# Reading a minibinder's interface, one mutation at a time

The starting design is a helical minibinder of 92 residues that rests its third and fourth helices against loops of its target, the anaerobic ribonucleoside-triphosphate reductase-activating protein.

Target sequence: MNYGEIKKYDIADGPGVRVTLFVSGCRHHCKGCFNAETWDFHYGNLYTEKTEKEILDALNHPYIAGLTLLGGEPFEPENQRELVKLLKKVREMYPKKNIWSYSGYVYDKDLIPGGRAYTEVTDEMLSYIDVLVDGPFVEDLKDITLQFRGSSNQRILNLREMKL

Starting binder sequence: NSRRSLQEILRLLRRFKRKIMHGEDGDPPEEFLEEIARLLRQEEDPEIRELLEMFYELFKDLMENRENPSVRELLRAVDIMIKIVEEMLAEQ

A model of the two together, with the target as the first chain:
Amino acid sequence: MNYGEIKKYDIADGPGVRVTLFVSGCRHHCKGCFNAETWDFHYGNLYTEKTEKEILDALNHPYIAGLTLLGGEPFEPENQRELVKLLKKVREMYPKKNIWSYSGYVYDKDLIPGGRAYTEVTDEMLSYIDVLVDGPFVEDLKDITLQFRGSSNQRILNLREMKL
Amino acid sequence: NSRRSLQEILRLLRRFKRKIMHGEDGDPPEEFLEEIARLLRQEEDPEIRELLEMFYELFKDLMENRENPSVRELLRAVDIMIKIVEEMLAEQ
């Protein structure tokens, strides 16, 4: 897996101050995407055990509210298989911190059995996530006044309150 | 004294919030960074130094990623910082 950036003090992509991982690789290619360079699966840097340690260390502060997954597409099958390992460790080490993820896939269509992004780790990965912001960015529905969403079609789903 | 340092930081944050809300002077982010750097040079408590470094990096990133951060974006950042400092003071 590759990634474009790690933001250690992000306030734009979830509540409070967050660590945000911008993964590389995206098949959506939404018109007007803010992160088009991250469509390439080889963009940026290689994600290694050293990268994972950097994220875990950055989370180890009382004023960090949690982790956000963003960038390209966190739920591309290739990315799911690596990210599930990170999320497991975050849950084990920081049980009181929340995990947010963005996805251009639709939760109840693409991320269920038979869905186009459903893999052997999808259910496990979703089980670690507290909030999923799902749906593709739609330029015609762009609204800069929305909090934590780029376009009005996207949903903020509290997965803790929803049974899978 | 950690409590005294946190109270001084809170006063700074509240002063900047007022300046942002009134639209005065037109350059609060740069002035704010200089004040954080001044407080950081004086601070000996490692935990409060980490807090000040985080506040510095947060505002610097906001300025670099947005050439002209909106009043709304600035207020949201300052309000998050105020909440953090208030919570730390409540734990003292």

Every structure and every change in binding described here comes from computation, not from measurement.

On binder helix 3, Met54 lies against the target's Tyr9, Val17 and Tyr63, while Glu57 leans on target Tyr9 and Leu58 meets target Ile11. On helix 4, Arg76 forms a hydrogen bond to the backbone of target Ile11 and rests against target Phe148. Further along that helix, Ile80 touches target Ile11 and Ile84 touches target Tyr63.

Each variant is made from the best design so far, called the parent, and is compared with it.

## Helices 3 and 4 at the target loops

What does E50A do, trimming a glutamate on binder helix 3 to alanine?

Prediction: The variant ranks about the same, and the parent stays. Glu50 only grazes the target's His61 and Tyr63, whereas Ala50 settles its methyl group against Tyr63. Giving up a charge for a small nonpolar contact seems an even trade, which suggests that the glutamate contributes little in this parent.

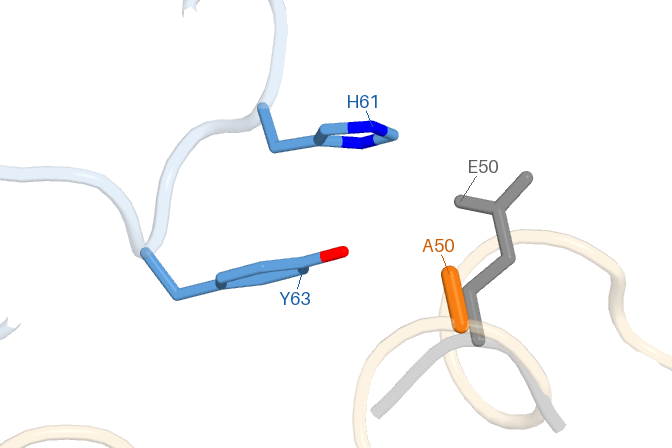
E50A, with the old side chain in gray, the new one in orange, and target His61 and Tyr63 in blue. In every panel, a dashed line is a polar contact in that particular model; the description keeps to bonds found in a majority of the models.

How does I80F fare, with an aromatic ring replacing an isoleucine on helix 4?

Prediction: Predicted binding is far weaker, so Ile80 is retained. The isoleucine makes an aliphatic contact with target Ile11, but the phenylalanine variant cannot be placed on the target with confidence. A likely reason is that the larger, rigid ring does not fit between the helix and the loop, although no particular clash can be identified.

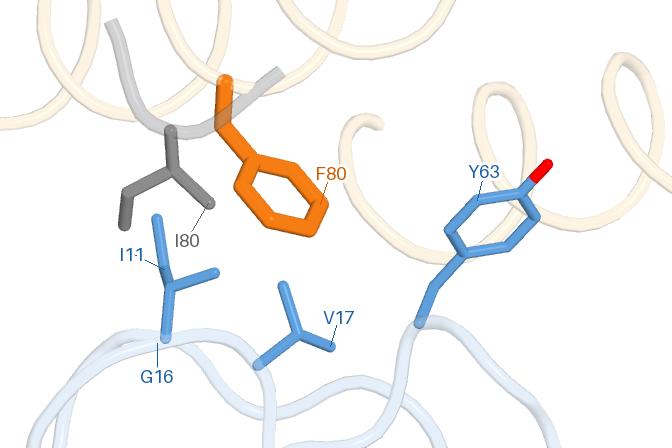
I80F, shown with target Ile11, Gly16, Val17 and Tyr63.

## Helices 1 and 2

What follows from Q42R, which puts a positive charge on helix 2?

Prediction: The ranking hardly moves, and the mutation is not kept. Neither glutamine nor arginine holds a steady contact with the target, so the new charge appears to have no partner there. Elsewhere, binder Ile80 picks up a contact with target Gly16, to no evident benefit.

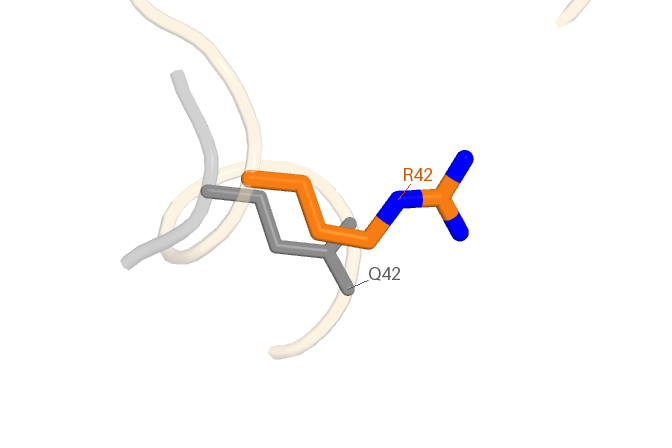
Q42R, with no target residue near enough to be drawn.

And S2K, which exchanges serine for lysine at the start of helix 1?

Prediction: This mutation is predicted to be harmless but no help, and the parent stands. Position 2 has no lasting contact with the target before or after. Binder Ile80 again gains its contact with target Gly16, and again the ranking does not respond.

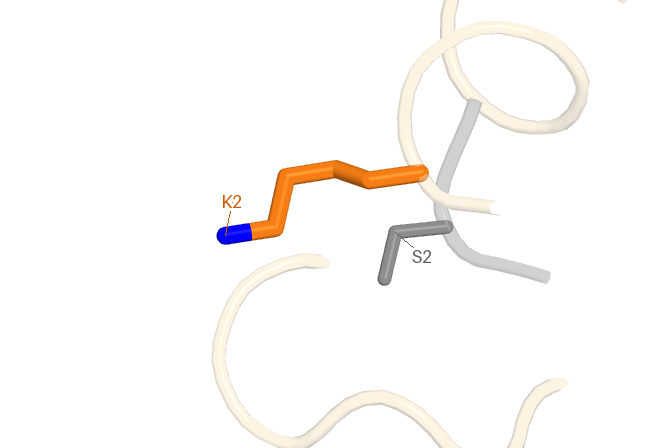
S2K, with no target residue within drawing range.

## Along the face of helices 3 and 4

What happens when L51R turns a leucine on helix 3 into arginine?

Prediction: Predicted binding is about the same, so Leu51 remains. The leucine just brushes target Tyr63, while the longer arginine lies against both Pro62 and Tyr63. Arginine's hydrocarbon stem can cover ring surfaces, but the cost of drawing its charged tip away from water may cancel any gain.

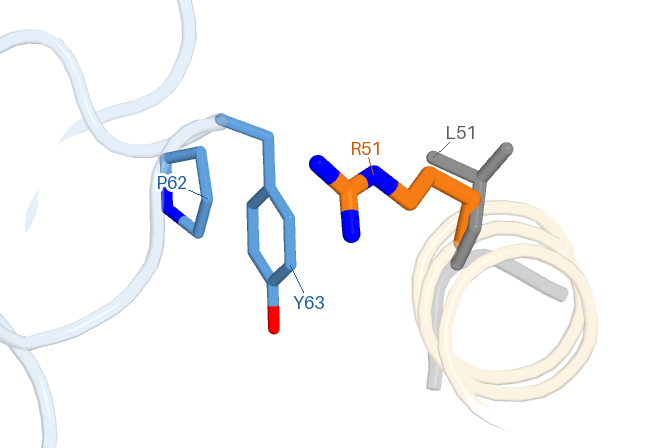
L51R beside target Pro62 and Tyr63.

How does the design respond to A77M, which lengthens a side chain on helix 4?

Prediction: It ranks level with the parent, which keeps Ala77. Methionine turns alanine's faint touch on target Ile11 into a fuller nonpolar contact. There seems to be room for a flexible chain here, though holding it still may cost as much as the contact returns.

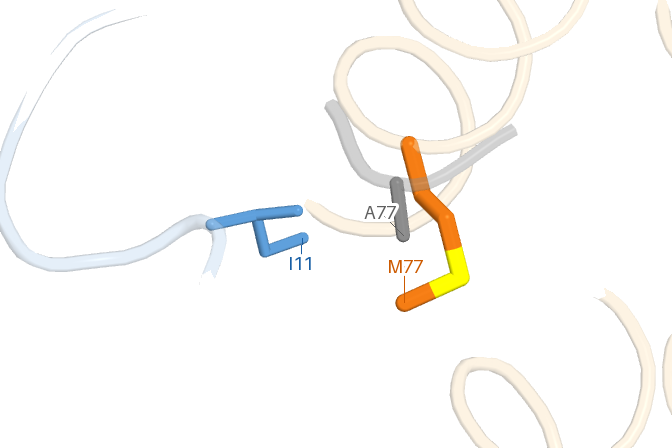
A77M next to target Ile11.

What comes of N65Q, extending an amide on helix 3 by one carbon?

Prediction: The change is predicted to be neutral and is not carried forward. Asn65 skims target Lys7, and Gln65 finds no steady partner, so little appears to be at stake. Binder Met54 also loses its contact with target Val17 without a noticeable penalty.

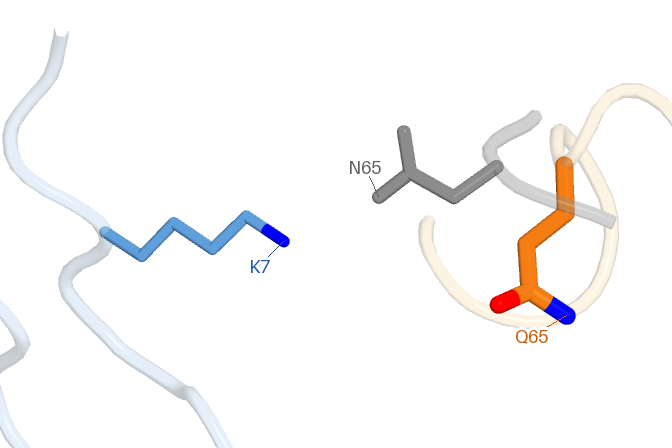
N65Q, shown with target Lys7.

What is the effect of L58F, a leucine-to-phenylalanine swap on helix 3?

Prediction: It is predicted to impair binding severely, and Leu58 stays. The leucine sits against target Ile11, whereas the phenylalanine variant yields no reliable bound arrangement. As with I80F, a ring has replaced an aliphatic neighbor of Ile11. Both side chains are hydrophobic, so size and shape are the probable trouble.

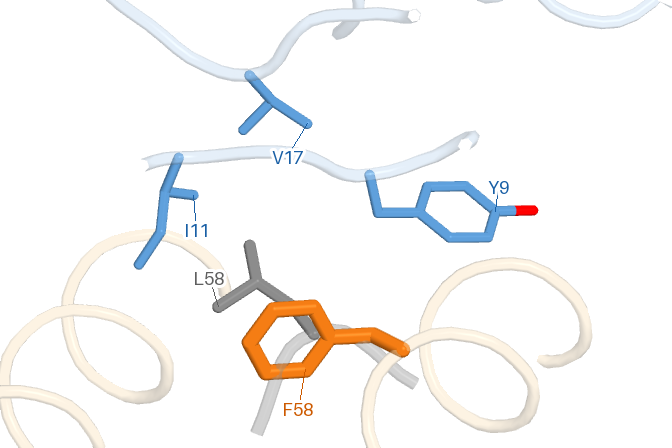
L58F among target Tyr9, Ile11 and Val17.

## Around the target's His61–Tyr63 loop

Where does E50I rank, with a branched hydrophobic residue replacing the glutamate on helix 3?

Prediction: It ranks alongside the parent, and Glu50 is retained. Isoleucine lies against target His61, Pro62 and Tyr63, where glutamate makes only glancing contact with the histidine and tyrosine. Taken with E50A, this suggests that nonpolar contact alone earns little at position 50.

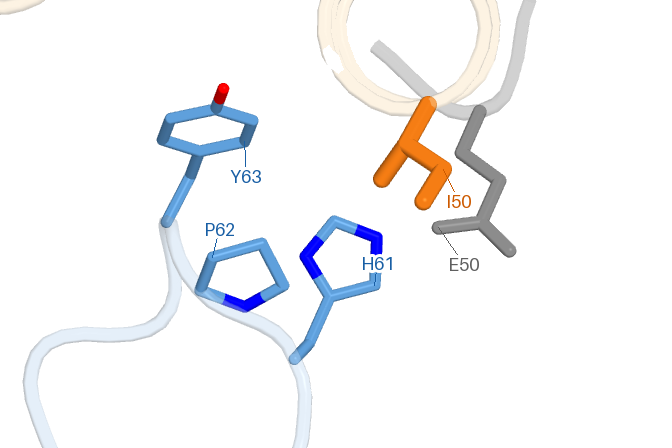
E50I with target His61, Pro62 and Tyr63.

What about I84F, which introduces phenylalanine toward the end of helix 4?

Prediction: The variant ranks worse and is set aside. Ile84 rests on target Tyr63, and Phe84 keeps that contact while also reaching target Val17. Meanwhile, binder Asp61 comes close to target Glu5, bringing negative charges together. The bulkier ring may shift the binder into a less favorable seating, with that repulsion as part of the price.

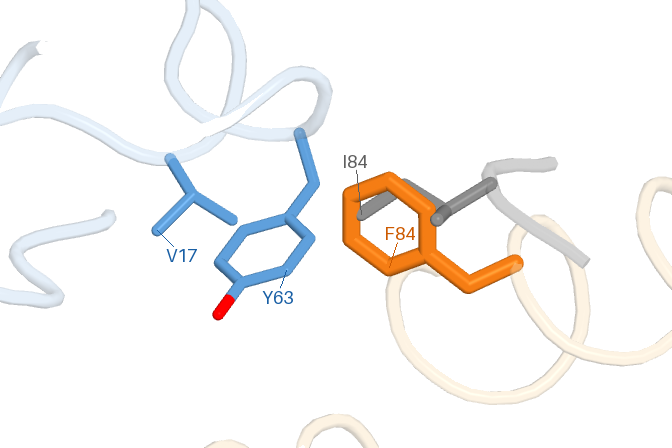
I84F beside target Val17 and Tyr63.

How does M88Y turn out, with tyrosine replacing methionine a turn further along helix 4?

Prediction: It is predicted to improve binding, and the variant becomes the parent. Met88 has no stable hold on the target, but Tyr88 lies against target Pro62. Aromatic rings pair well with proline rings, which plausibly explains the gain. Binder Ile80 also meets target Gly16, but that contact arises in neutral variants too and is a less likely cause.

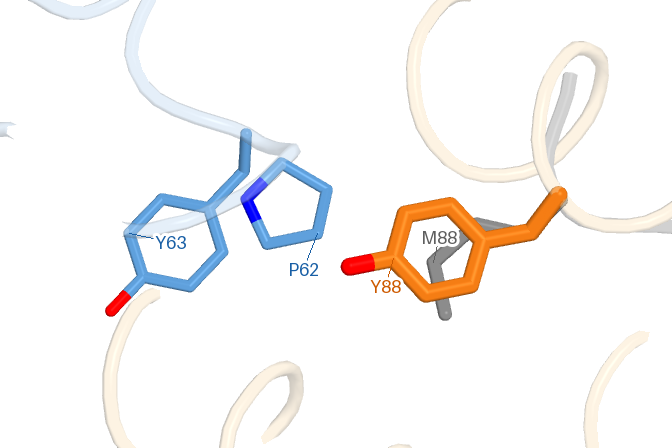
M88Y, shown with target Pro62 and Tyr63.

With Tyr88 in place, what does E50D do by shortening the acidic side chain on helix 3?

Prediction: Predicted binding is stronger, so Asp50 joins Tyr88 in the parent. In the Tyr88 design, Glu50 already forms a hydrogen bond with target His61 and leans on target Tyr63. Asp50 preserves these interactions and adds a hydrogen bond to Tyr63. The shorter chain may position its carboxylate better and give up less freedom on binding. Alanine and isoleucine offer no such side-chain bonds, though they were tried only alongside Met88.

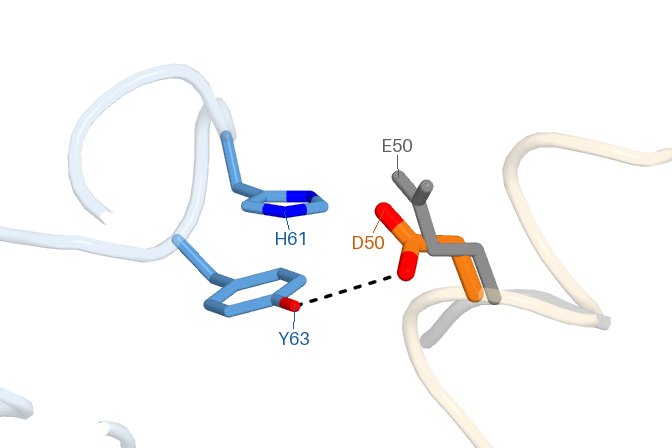
E50D next to target His61 and Tyr63.

What happens when M54A cuts a methionine on helix 3 back to alanine?

Prediction: The variant ranks about the same, and the parent keeps Met54. Alanine still touches target Tyr9 and Tyr63 but no longer reaches Val17, which binder Leu58 now contacts, perhaps in compensation. Binder Asp50 also loses both its hydrogen bond and its packing with Tyr63. That this is tolerated is a reason not to credit the E50D gain to that bond alone.

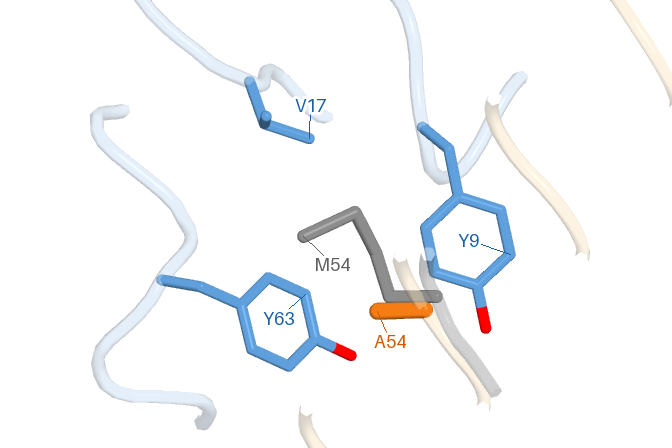
M54A among target Tyr9, Val17 and Tyr63.

## Toward the turn between helices 3 and 4

How does R72Q fare, removing a positive charge from early in helix 4?

Prediction: Predicted binding is essentially unchanged, and Arg72 stays. The arginine donates a hydrogen bond to the backbone of target Thr145, while the shorter glutamine makes no consistent contact. The bond appears to be worth little, possibly because water can readily take its place.

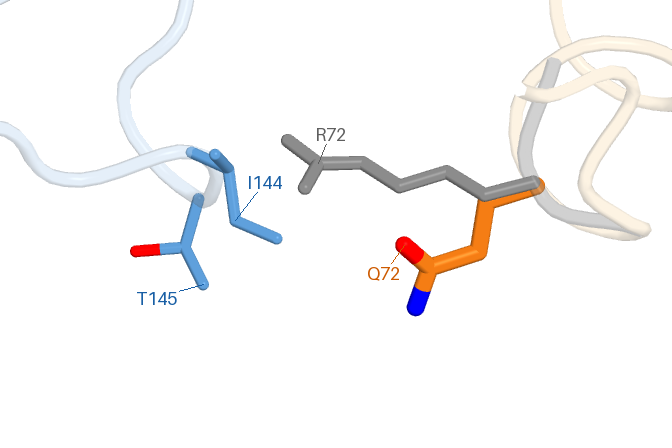
R72Q, shown with target Ile144 and Thr145.

What results from F59L, which trades an aromatic ring on helix 3 for leucine?

Prediction: The mutation is predicted to be harmless, but it brings no advantage and is not adopted. Neither residue steadily engages the target. Whatever support Phe59 gives the binder's own fold, leucine seems able to supply in the model.

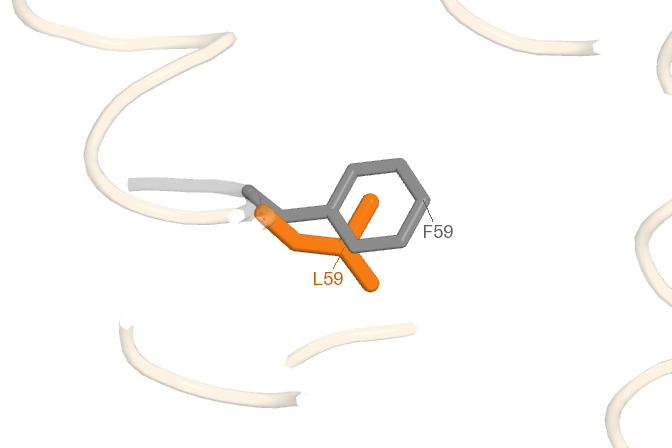
F59L, with no target residue close enough to appear.

## The whole interface

The best design carries E50D/M88Y. It ranks far better than the starting design, and its interface is predicted with confidence.

Final binder sequence: NSRRSLQEILRLLRRFKRKIMHGEDGDPPEEFLEEIARLLRQEEDPEIRDLLEMFYELFKDLMENRENPSVRELLRAVDIMIKIVEEYLAEQ

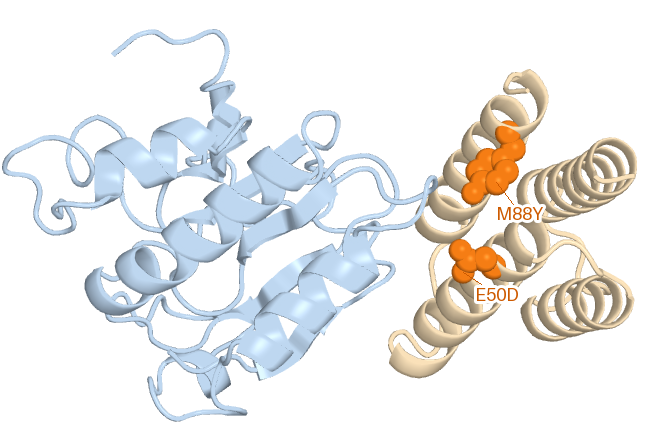
The final complex, with the target in pale blue, the binder in pale orange, and the side chains changed by E50D/M88Y as orange spheres.

The predictions favor a binder that meets target Ile11 with medium-sized aliphatic side chains, here Leu58 and Ile80, and meets target Tyr63 with another, Ile84. Phenylalanine is best avoided at all three positions: it is predicted to be very harmful at 58 and 80, and harmful at 84, where it also comes with a close approach between acidic residues.

At the target's His61–Tyr63 loop, the predictions favor an aromatic ring at binder position 88, with tyrosine lying against target Pro62. In its company they favor a short hydrogen-bonding aspartate at position 50. Binder Arg76 bonds to the backbone of target Ile11 and Gly14 and rests on Phe148, and binder Glu57 lies against target Tyr9, but neither was varied, so their importance is untested.

Binder positions 51, 54, 72 and 77 tolerate the substitutions tried, and the changes at 2, 42, 59 and 65, which have little or no target contact, make no real difference. Extra contact alone is a poor guide, as E50I, L51R and A77M show. What the predictions favor is a close aliphatic fit around target Ile11, with a ring and a well-placed carboxylate facing the His61–Tyr63 loop.